# Minibinder variants against a gammaproteobacterial Fe2OG dioxygenase domain-containing protein

The target was an Fe2OG dioxygenase domain-containing protein from Gammaproteobacteria.

Target sequence: MPQQGLTPDALDKLADDLSDKGYCLTPGLLPLDIAQQLLTEVSQLNQHCFEPAGIGRELQQQQNQFVRTDAIHWLNGKTPAQQAFILLMENLRLAINRRLFMGLFDYECHFAQYRPGDFYKKHLDAFKGRTNRVLSTVLYLNPGWSSCDGGELLMYEQGTPQPFLKVTPLFGQMLIFLSERFPHEVRPAMRNRYSIAGWFRVNASIGGAIDPPA

Starting binder: GMTDAERKREIRRRIRRLEFGILRLKGSIRQHEADPDGTEADKQAMLRFLATLKALVADLEAQL

In silico complex, binder last:
Amino acid sequence: MPQQGLTPDALDKLADDLSDKGYCLTPGLLPLDIAQQLLTEVSQLNQHCFEPAGIGRELQQQQNQFVRTDAIHWLNGKTPAQQAFILLMENLRLAINRRLFMGLFDYECHFAQYRPGDFYKKHLDAFKGRTNRVLSTVLYLNPGWSSCDGGELLMYEQGTPQPFLKVTPLFGQMLIFLSERFPHEVRPAMRNRYSIAGWFRVNASIGGAIDPPA
Amino acid sequence: GMTDAERKREIRRRIRRLEFGILRLKGSIRQHEADPDGTEADKQAMLRFLATLKALVADLEAQL
Repeated sequence: MPQQGLTPDALDKLADDLSDKGYCLTPGLLPLDIAQQLLTEVSQLNQHCFEPAGIGRELQQQQNQFVRTDAIHWLNGKTPAQQAFILLMENLRLAINRRLFMGLFDYECHFAQYRPGDFYKKHLDAFKGRTNRVLSTVLYLNPGWSSCDGGELLMYEQGTPQPFLKVTPLFGQMLIFLSERFPHEVRPAMRNRYSIAGWFRVNASIGGAIDPPA
Repeated sequence: GMTDAERKREIRRRIRRLEFGILRLKGSIRQHEADPDGTEADKQAMLRFLATLKALVADLEAQL
């Protein structure tokens, strides 16, 4: 029975992965009971709570169904499940700052829903210094997902046509990666696919140098 | 307790992580220099933090 969480070993592996290769894919970073509570919450949301996802969020929000077709619901900490997740991600922010000195200032996140046929074309999460996002996170919330269900995240190095990583959106798995480094896409999903996408951000006006190492 | 080999492995791990932070901070400084809204005060704060990280690396290297 895995009783994983933000253990020192898990946090050290995360820091090593991020500093060495720029991404980490791990199933045990968050307690499964929190992931289950989040799945229950998102699967029970009224469809009117979702909005079509946009692009260019920091400059202006645009909706473009030729680029992405998922719908989103921003987390705001108003439910116990959201509070538990946000607190755990705050602890992760501090642990990353302590180990990697990245100056992470805050974290924002939303549920993402992909209905059958929904996709997100290849894109980069951070653009041109117009965003202070430095680490992207995706928590996957899909029990029983098989290779026939589609919905994989394909990850690329910049300038290469072949993906180097194919991520099946398995329940409890978290992908964390440098936001400016890896273009990625979500292939069409064949059934409802849930996740929490989020971003650790730096405070650009202080240059990301806020938290002391200790 | 921690063996000497385990201690040195941990020190080298911390050095590698600090060097990652230094590389990222240098990139942030370059980005700030290119930003027309970037202030000199913020640049100097980042340079002071960079110096701090470099000093930490030197201190850890002295412990190997």

All structures and binding outcomes here came from computation, and none was measured.

## Helix 1 around the target's Leu100

The first variant, F20Y+M46N, was predicted to weaken binding greatly. In the starting binder, Phe20 on helix 1 lay against the target's Ser19, Leu100 and Met102, while Met46 on helix 2 only grazed the target's Gly207. The variant could not be placed reliably. Burying a tyrosine hydroxyl in a mostly greasy patch may have been costly, but neither edit was tested alone.

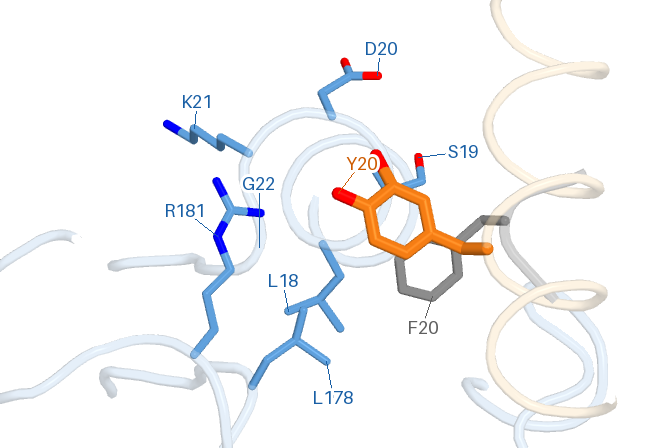
F20Y near the target's Leu18, Ser19 and Leu178, with the old side chain gray, the new one orange and target residues blue. These views use one predicted model apiece and draw its polar contacts as dashes; the discussion ignores those that don't recur across predictions.

R17W+H32N also underperformed the start by a wide margin in silico. The binder's Arg17 had formed salt bridges with the target's Asp12 and Asp16, hydrogen-bonded to the Asp12 backbone, and rested against Asp12, Ala15 and Leu100. His32, further along helix 1, had no lasting contact. With no dependable complex to inspect, the lost arginine was the likelier suspect.

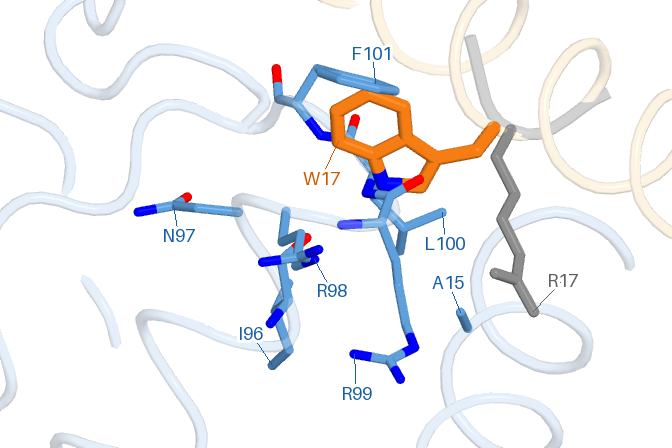
R17W, overlaid on the earlier pose, beside the target's Ala15, Arg99 and Leu100.

R17W alone was expected to hurt badly too, so the His32 edit was not needed for a large drop. Again the binding mode was uncertain. In this background, the indole apparently could not make up for the arginine's polar contacts.

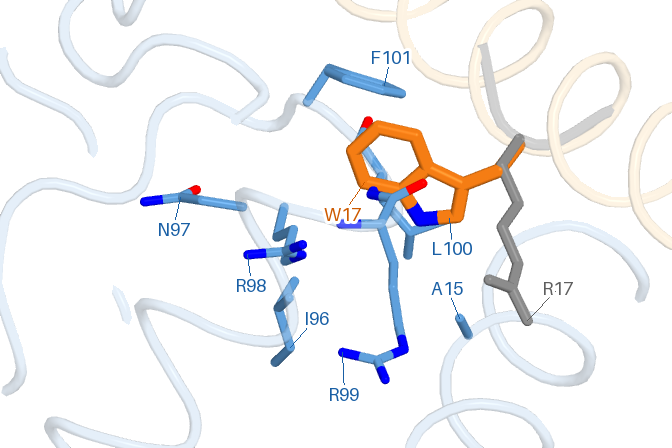
The single edit R17W on the earlier pose, with the target's Ala15 and Ile96 through Phe101.

R17E was predicted to diminish binding sharply, and gave no trustworthy pose. Reversing the charge would have relieved repulsion from the target's nearby Arg99, but it probably also turned attraction to Asp12 and Asp16 into repulsion.

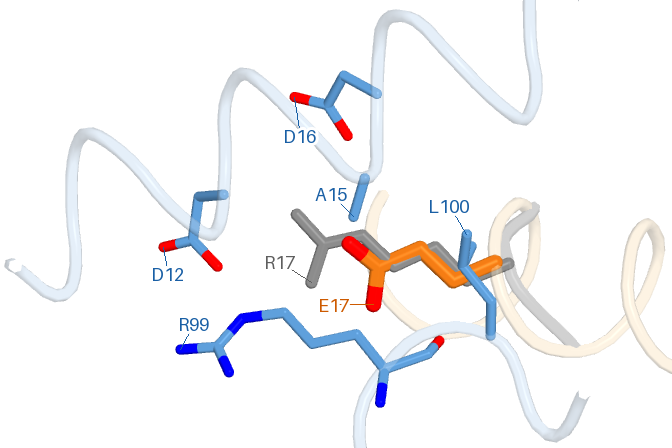
R17E superimposed on the earlier pose, near the target's Asp12, Asp16 and Arg99.

With F20E, the binder again underperformed heavily in silico, leaving the start as the running best. No clear docking emerged. A carboxylate is expensive to strip of water, and was presumably a poor replacement for a ring lying on the target's Leu100 and Met102.

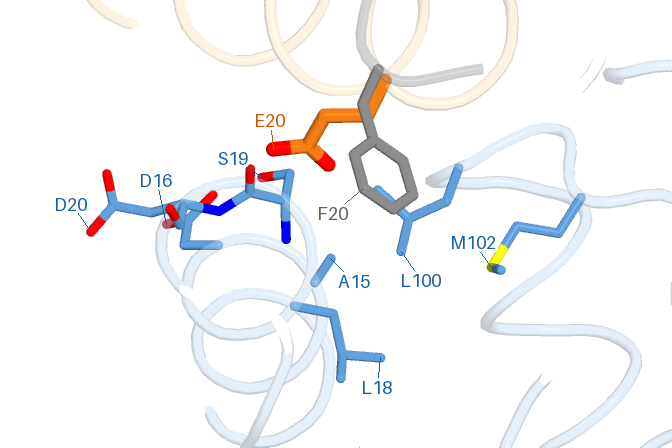
F20E laid onto the earlier pose, among the target's Ser19, Leu100 and Met102.

## The surface around the target's Phe101 and Met102

R24F was predicted to strengthen binding and became the running best. Arg24 on the binder's helix 1 had formed a salt bridge with the target's Glu180, whereas the phenylalanine settled against the target's Met102, Val134 and Val202. Covering those nonpolar side chains was probably worth more than the ion pair, whose partners can each be satisfied by water.

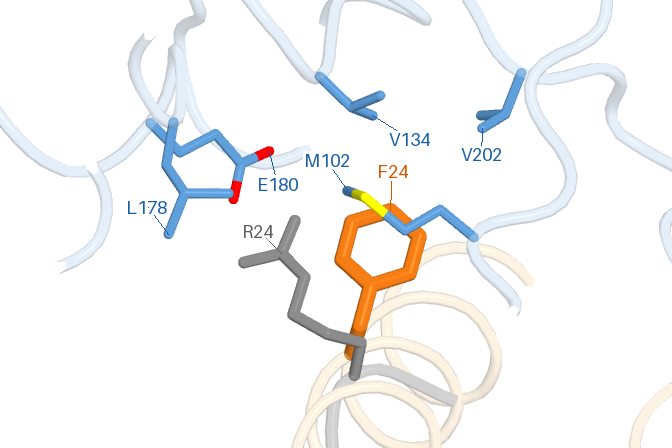
R24F with the target's Met102, Val134, Glu180 and Val202.

Added to that design, L18F was expected to hurt considerably. The binder's Leu18, also on helix 1, had leaned on Phe101 in a target loop, and the variant had no convincing placement. Aromatic rings can pair well, but this spot may have lacked room for a larger, more rigid side chain.

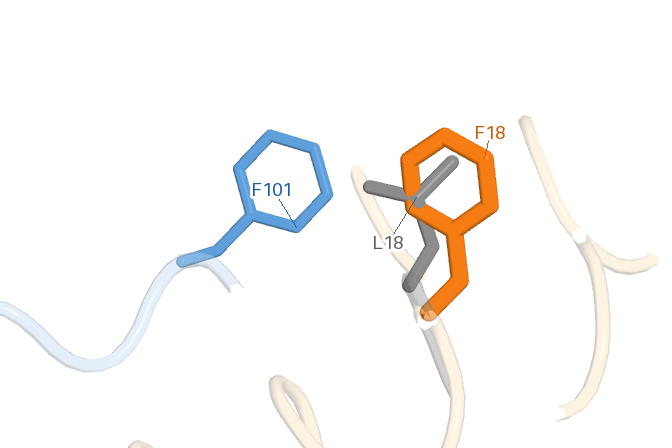
The binder's L18F edit next to the target's Phe101.

## Facing the target's Asp12, Asp16 and Arg99

R17W, now made on the design carrying Phe24, was predicted to boost binding greatly and became the running best. The binder's Trp17 lay against the target's Asp12, Ala15, Arg99 and Leu100 and hydrogen-bonded to Asp16. On helix 2, Asp42 gained contact with the target's Gly207. The arginine's salt bridges were gone, but so was its positive charge beside Arg99, and the indole offered a broad surface while still donating a hydrogen bond.

The same edit had fared very poorly on the start, and the two backgrounds differed only by R24F. One reading is that Phe24 anchored the helix well enough for it to give up the Arg17 salt bridges and profit from the ring.

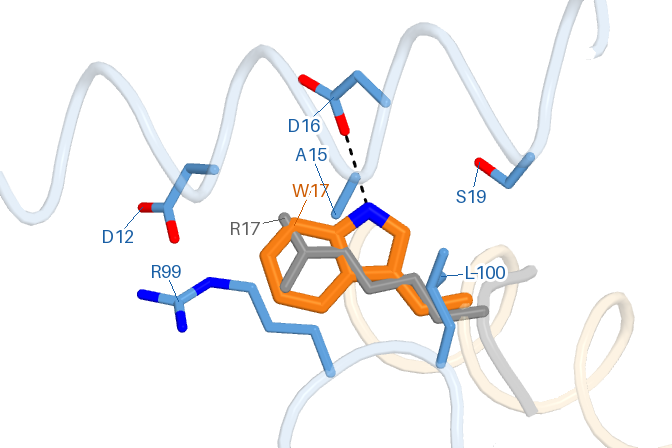
R17W among the target's Asp12, Ala15, Asp16, Arg99 and Leu100.

W17F+D42L underperformed the new running best by a long way in silico. The binder's Phe17 touched the target's Ala15, Asp16, Arg99 and Leu100, but lost the Asp12 contact and the hydrogen bond to Asp16. The binder's Asp42 had hydrogen-bonded to the target's Ser205 and touched Gly207, whereas leucine simply rested on Ala204 and Ser205. Either lost hydrogen bond could have mattered, and a new salt bridge from the binder's Arg16 to the target's Asp16 did not compensate.

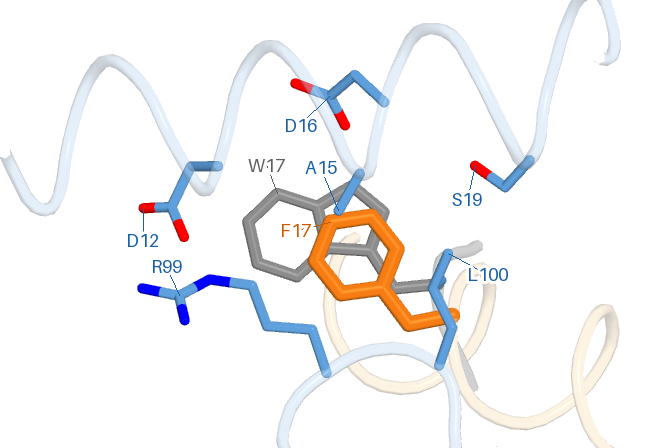
W17F beside the target's Ala15, Asp16, Arg99 and Leu100.

W17K was predicted to weaken binding severely. The lysine formed a salt bridge with the target's Asp16 and touched Ala15 and Leu100, but not Asp12 or Arg99. The binder also shifted, and its Asp42 left the target's Gly207. A thin, flexible chain probably could not fill the indole's space, and it returned a positive charge to the neighborhood of Arg99.

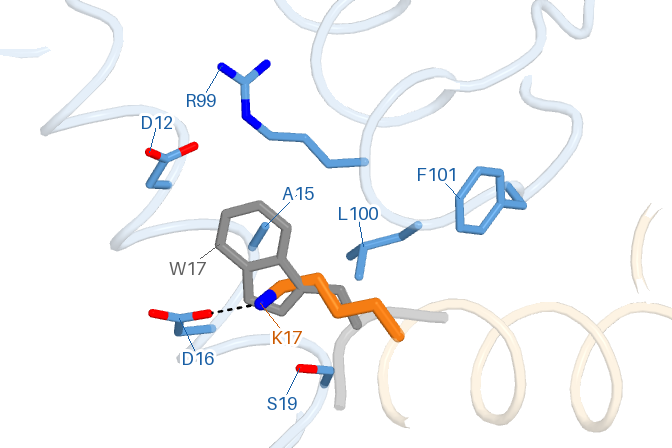
W17K with the target's Ala15, Asp16, Arg99 and Leu100.

R13K was expected to hurt, though less drastically. Arg13, a turn from Trp17 on the binder's helix 1, had formed salt bridges with the target's Asp12 and Asp16. Lysine kept the bridge to Asp12 but merely touched Asp16. Arginine's wide guanidinium group seemed better suited to spanning these carboxylates than a single amine.

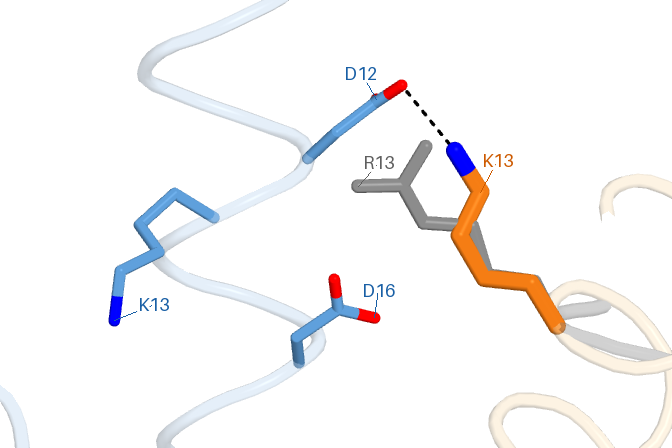
The binder's R13K edit opposite the target's Asp12 and Asp16.

At the same position, R13N was predicted to diminish binding steeply, and its pose was unresolved. Asparagine is short and neutral, so it could form no salt bridge. The order of arginine, then lysine, then asparagine suggested that both charge and shape mattered here.

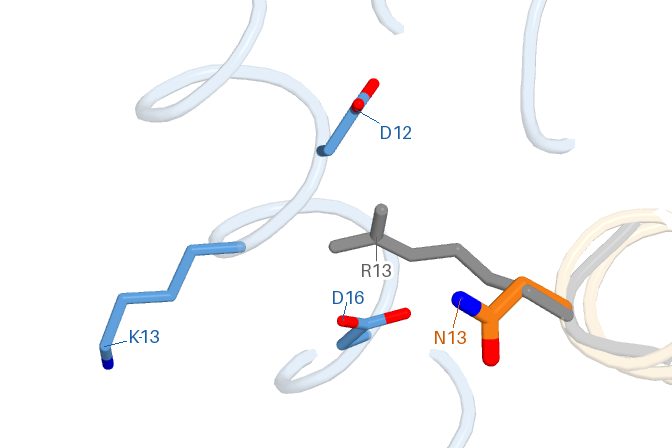
R13N overlaid on the earlier pose, facing the target's Asp12 and Asp16.

## Along the target's Arg99 to Phe101

L18P underperformed dramatically in silico, with no credible complex. Proline lacks the backbone NH that a helix needs, so it may have distorted the binder's helix 1 right beside Trp17, as well as removing the leucine that met the target's Phe101.

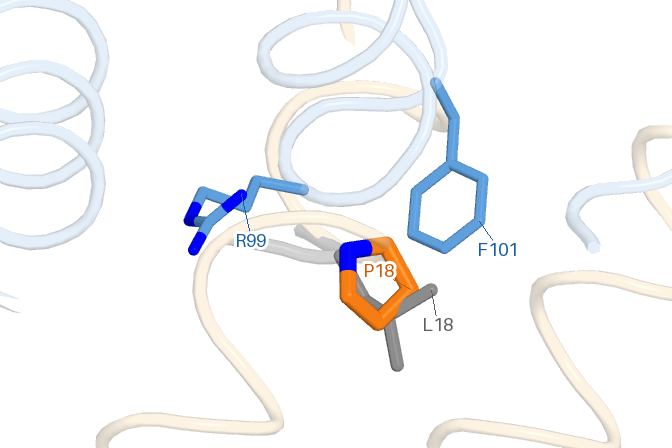
L18P placed on the earlier pose, near the target's Arg99 and Phe101.

W17F by itself was predicted to weaken binding greatly, so a large loss did not require D42L. This variant gave no reliable pose from which to read contacts. Aromatic character alone appeared insufficient, and tryptophan's advantage may have come from its larger ring, its hydrogen bond to the target's Asp16, or both.

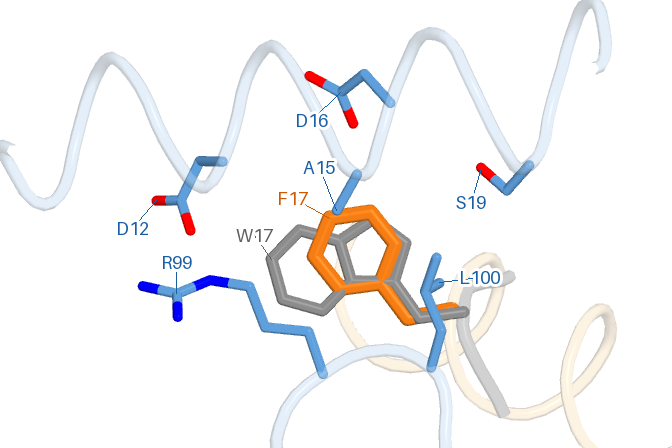
The single edit W17F with the target's Asp12, Asp16, Arg99 and Leu100.

## The target's loops at Val202 and Phe101

S28R+L56M outperformed the running best in silico, and both edits were kept. On the binder's helix 1, Ser28 had only brushed the target's Ile206, while the longer arginine lay against Val202. On helix 2, Leu56 had made no consistent contact, while methionine reached the target's Phe101. The binder's Asp42 also gained contact with Ile206. Longer, flexible side chains plausibly widened the interface, but their separate contributions were unknown.

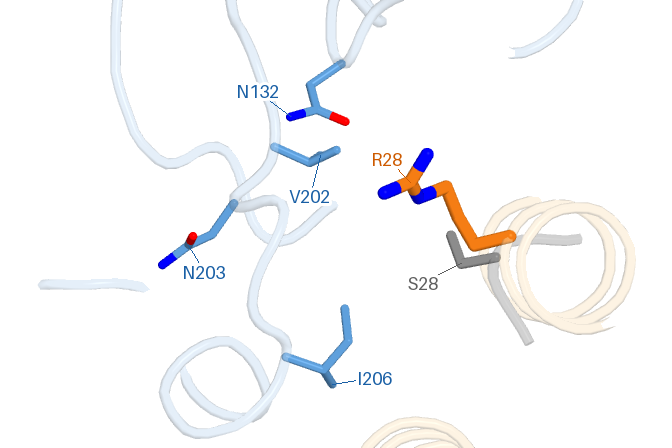
S28R near the target's Asn132, Val202, Asn203 and Ile206.

## The interface as a whole

The best design overall carried R17W+R24F+S28R+L56M. It far outperformed the start in silico, and its interface was modelled with confidence.

Final binder: GMTDAERKREIRRRIRWLEFGILFLKGRIRQHEADPDGTEADKQAMLRFLATLKAMVADLEAQL

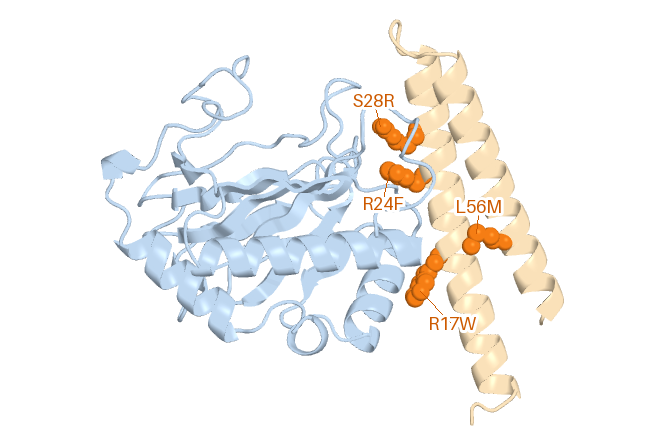
The final complex, with the target pale blue, the binder pale orange and side chains that differ from the start as orange spheres.

The predictions favored a binder whose helix 1 met the target's acidic Asp12 and Asp16 with arginine at position 13, then covered the neighboring nonpolar surface with rings. Phe20 lay on the target's Ser19, Leu100, Met102 and Leu178, and Phe24 on Met102 and Val134. Binder position 17 did best with tryptophan, a large ring that can donate a hydrogen bond, but only once Phe24 was present.

Around this core, the binder's Leu18, Leu53 and Met56 gathered on the target's Phe101. The binder's Arg28, Asp42, Met46 and Phe49 met the target loop from Val202 to Ile210, and its Gln31 hydrogen-bonded to the target's Glu180. Of these surrounding positions, only 18 was varied alone.

The predictions disfavored lysine or asparagine at binder position 13, glutamate at 17 or 20, phenylalanine or lysine in place of Trp17, and phenylalanine or proline at 18. Tyrosine at 20 remained suspect, having been seen only alongside another edit.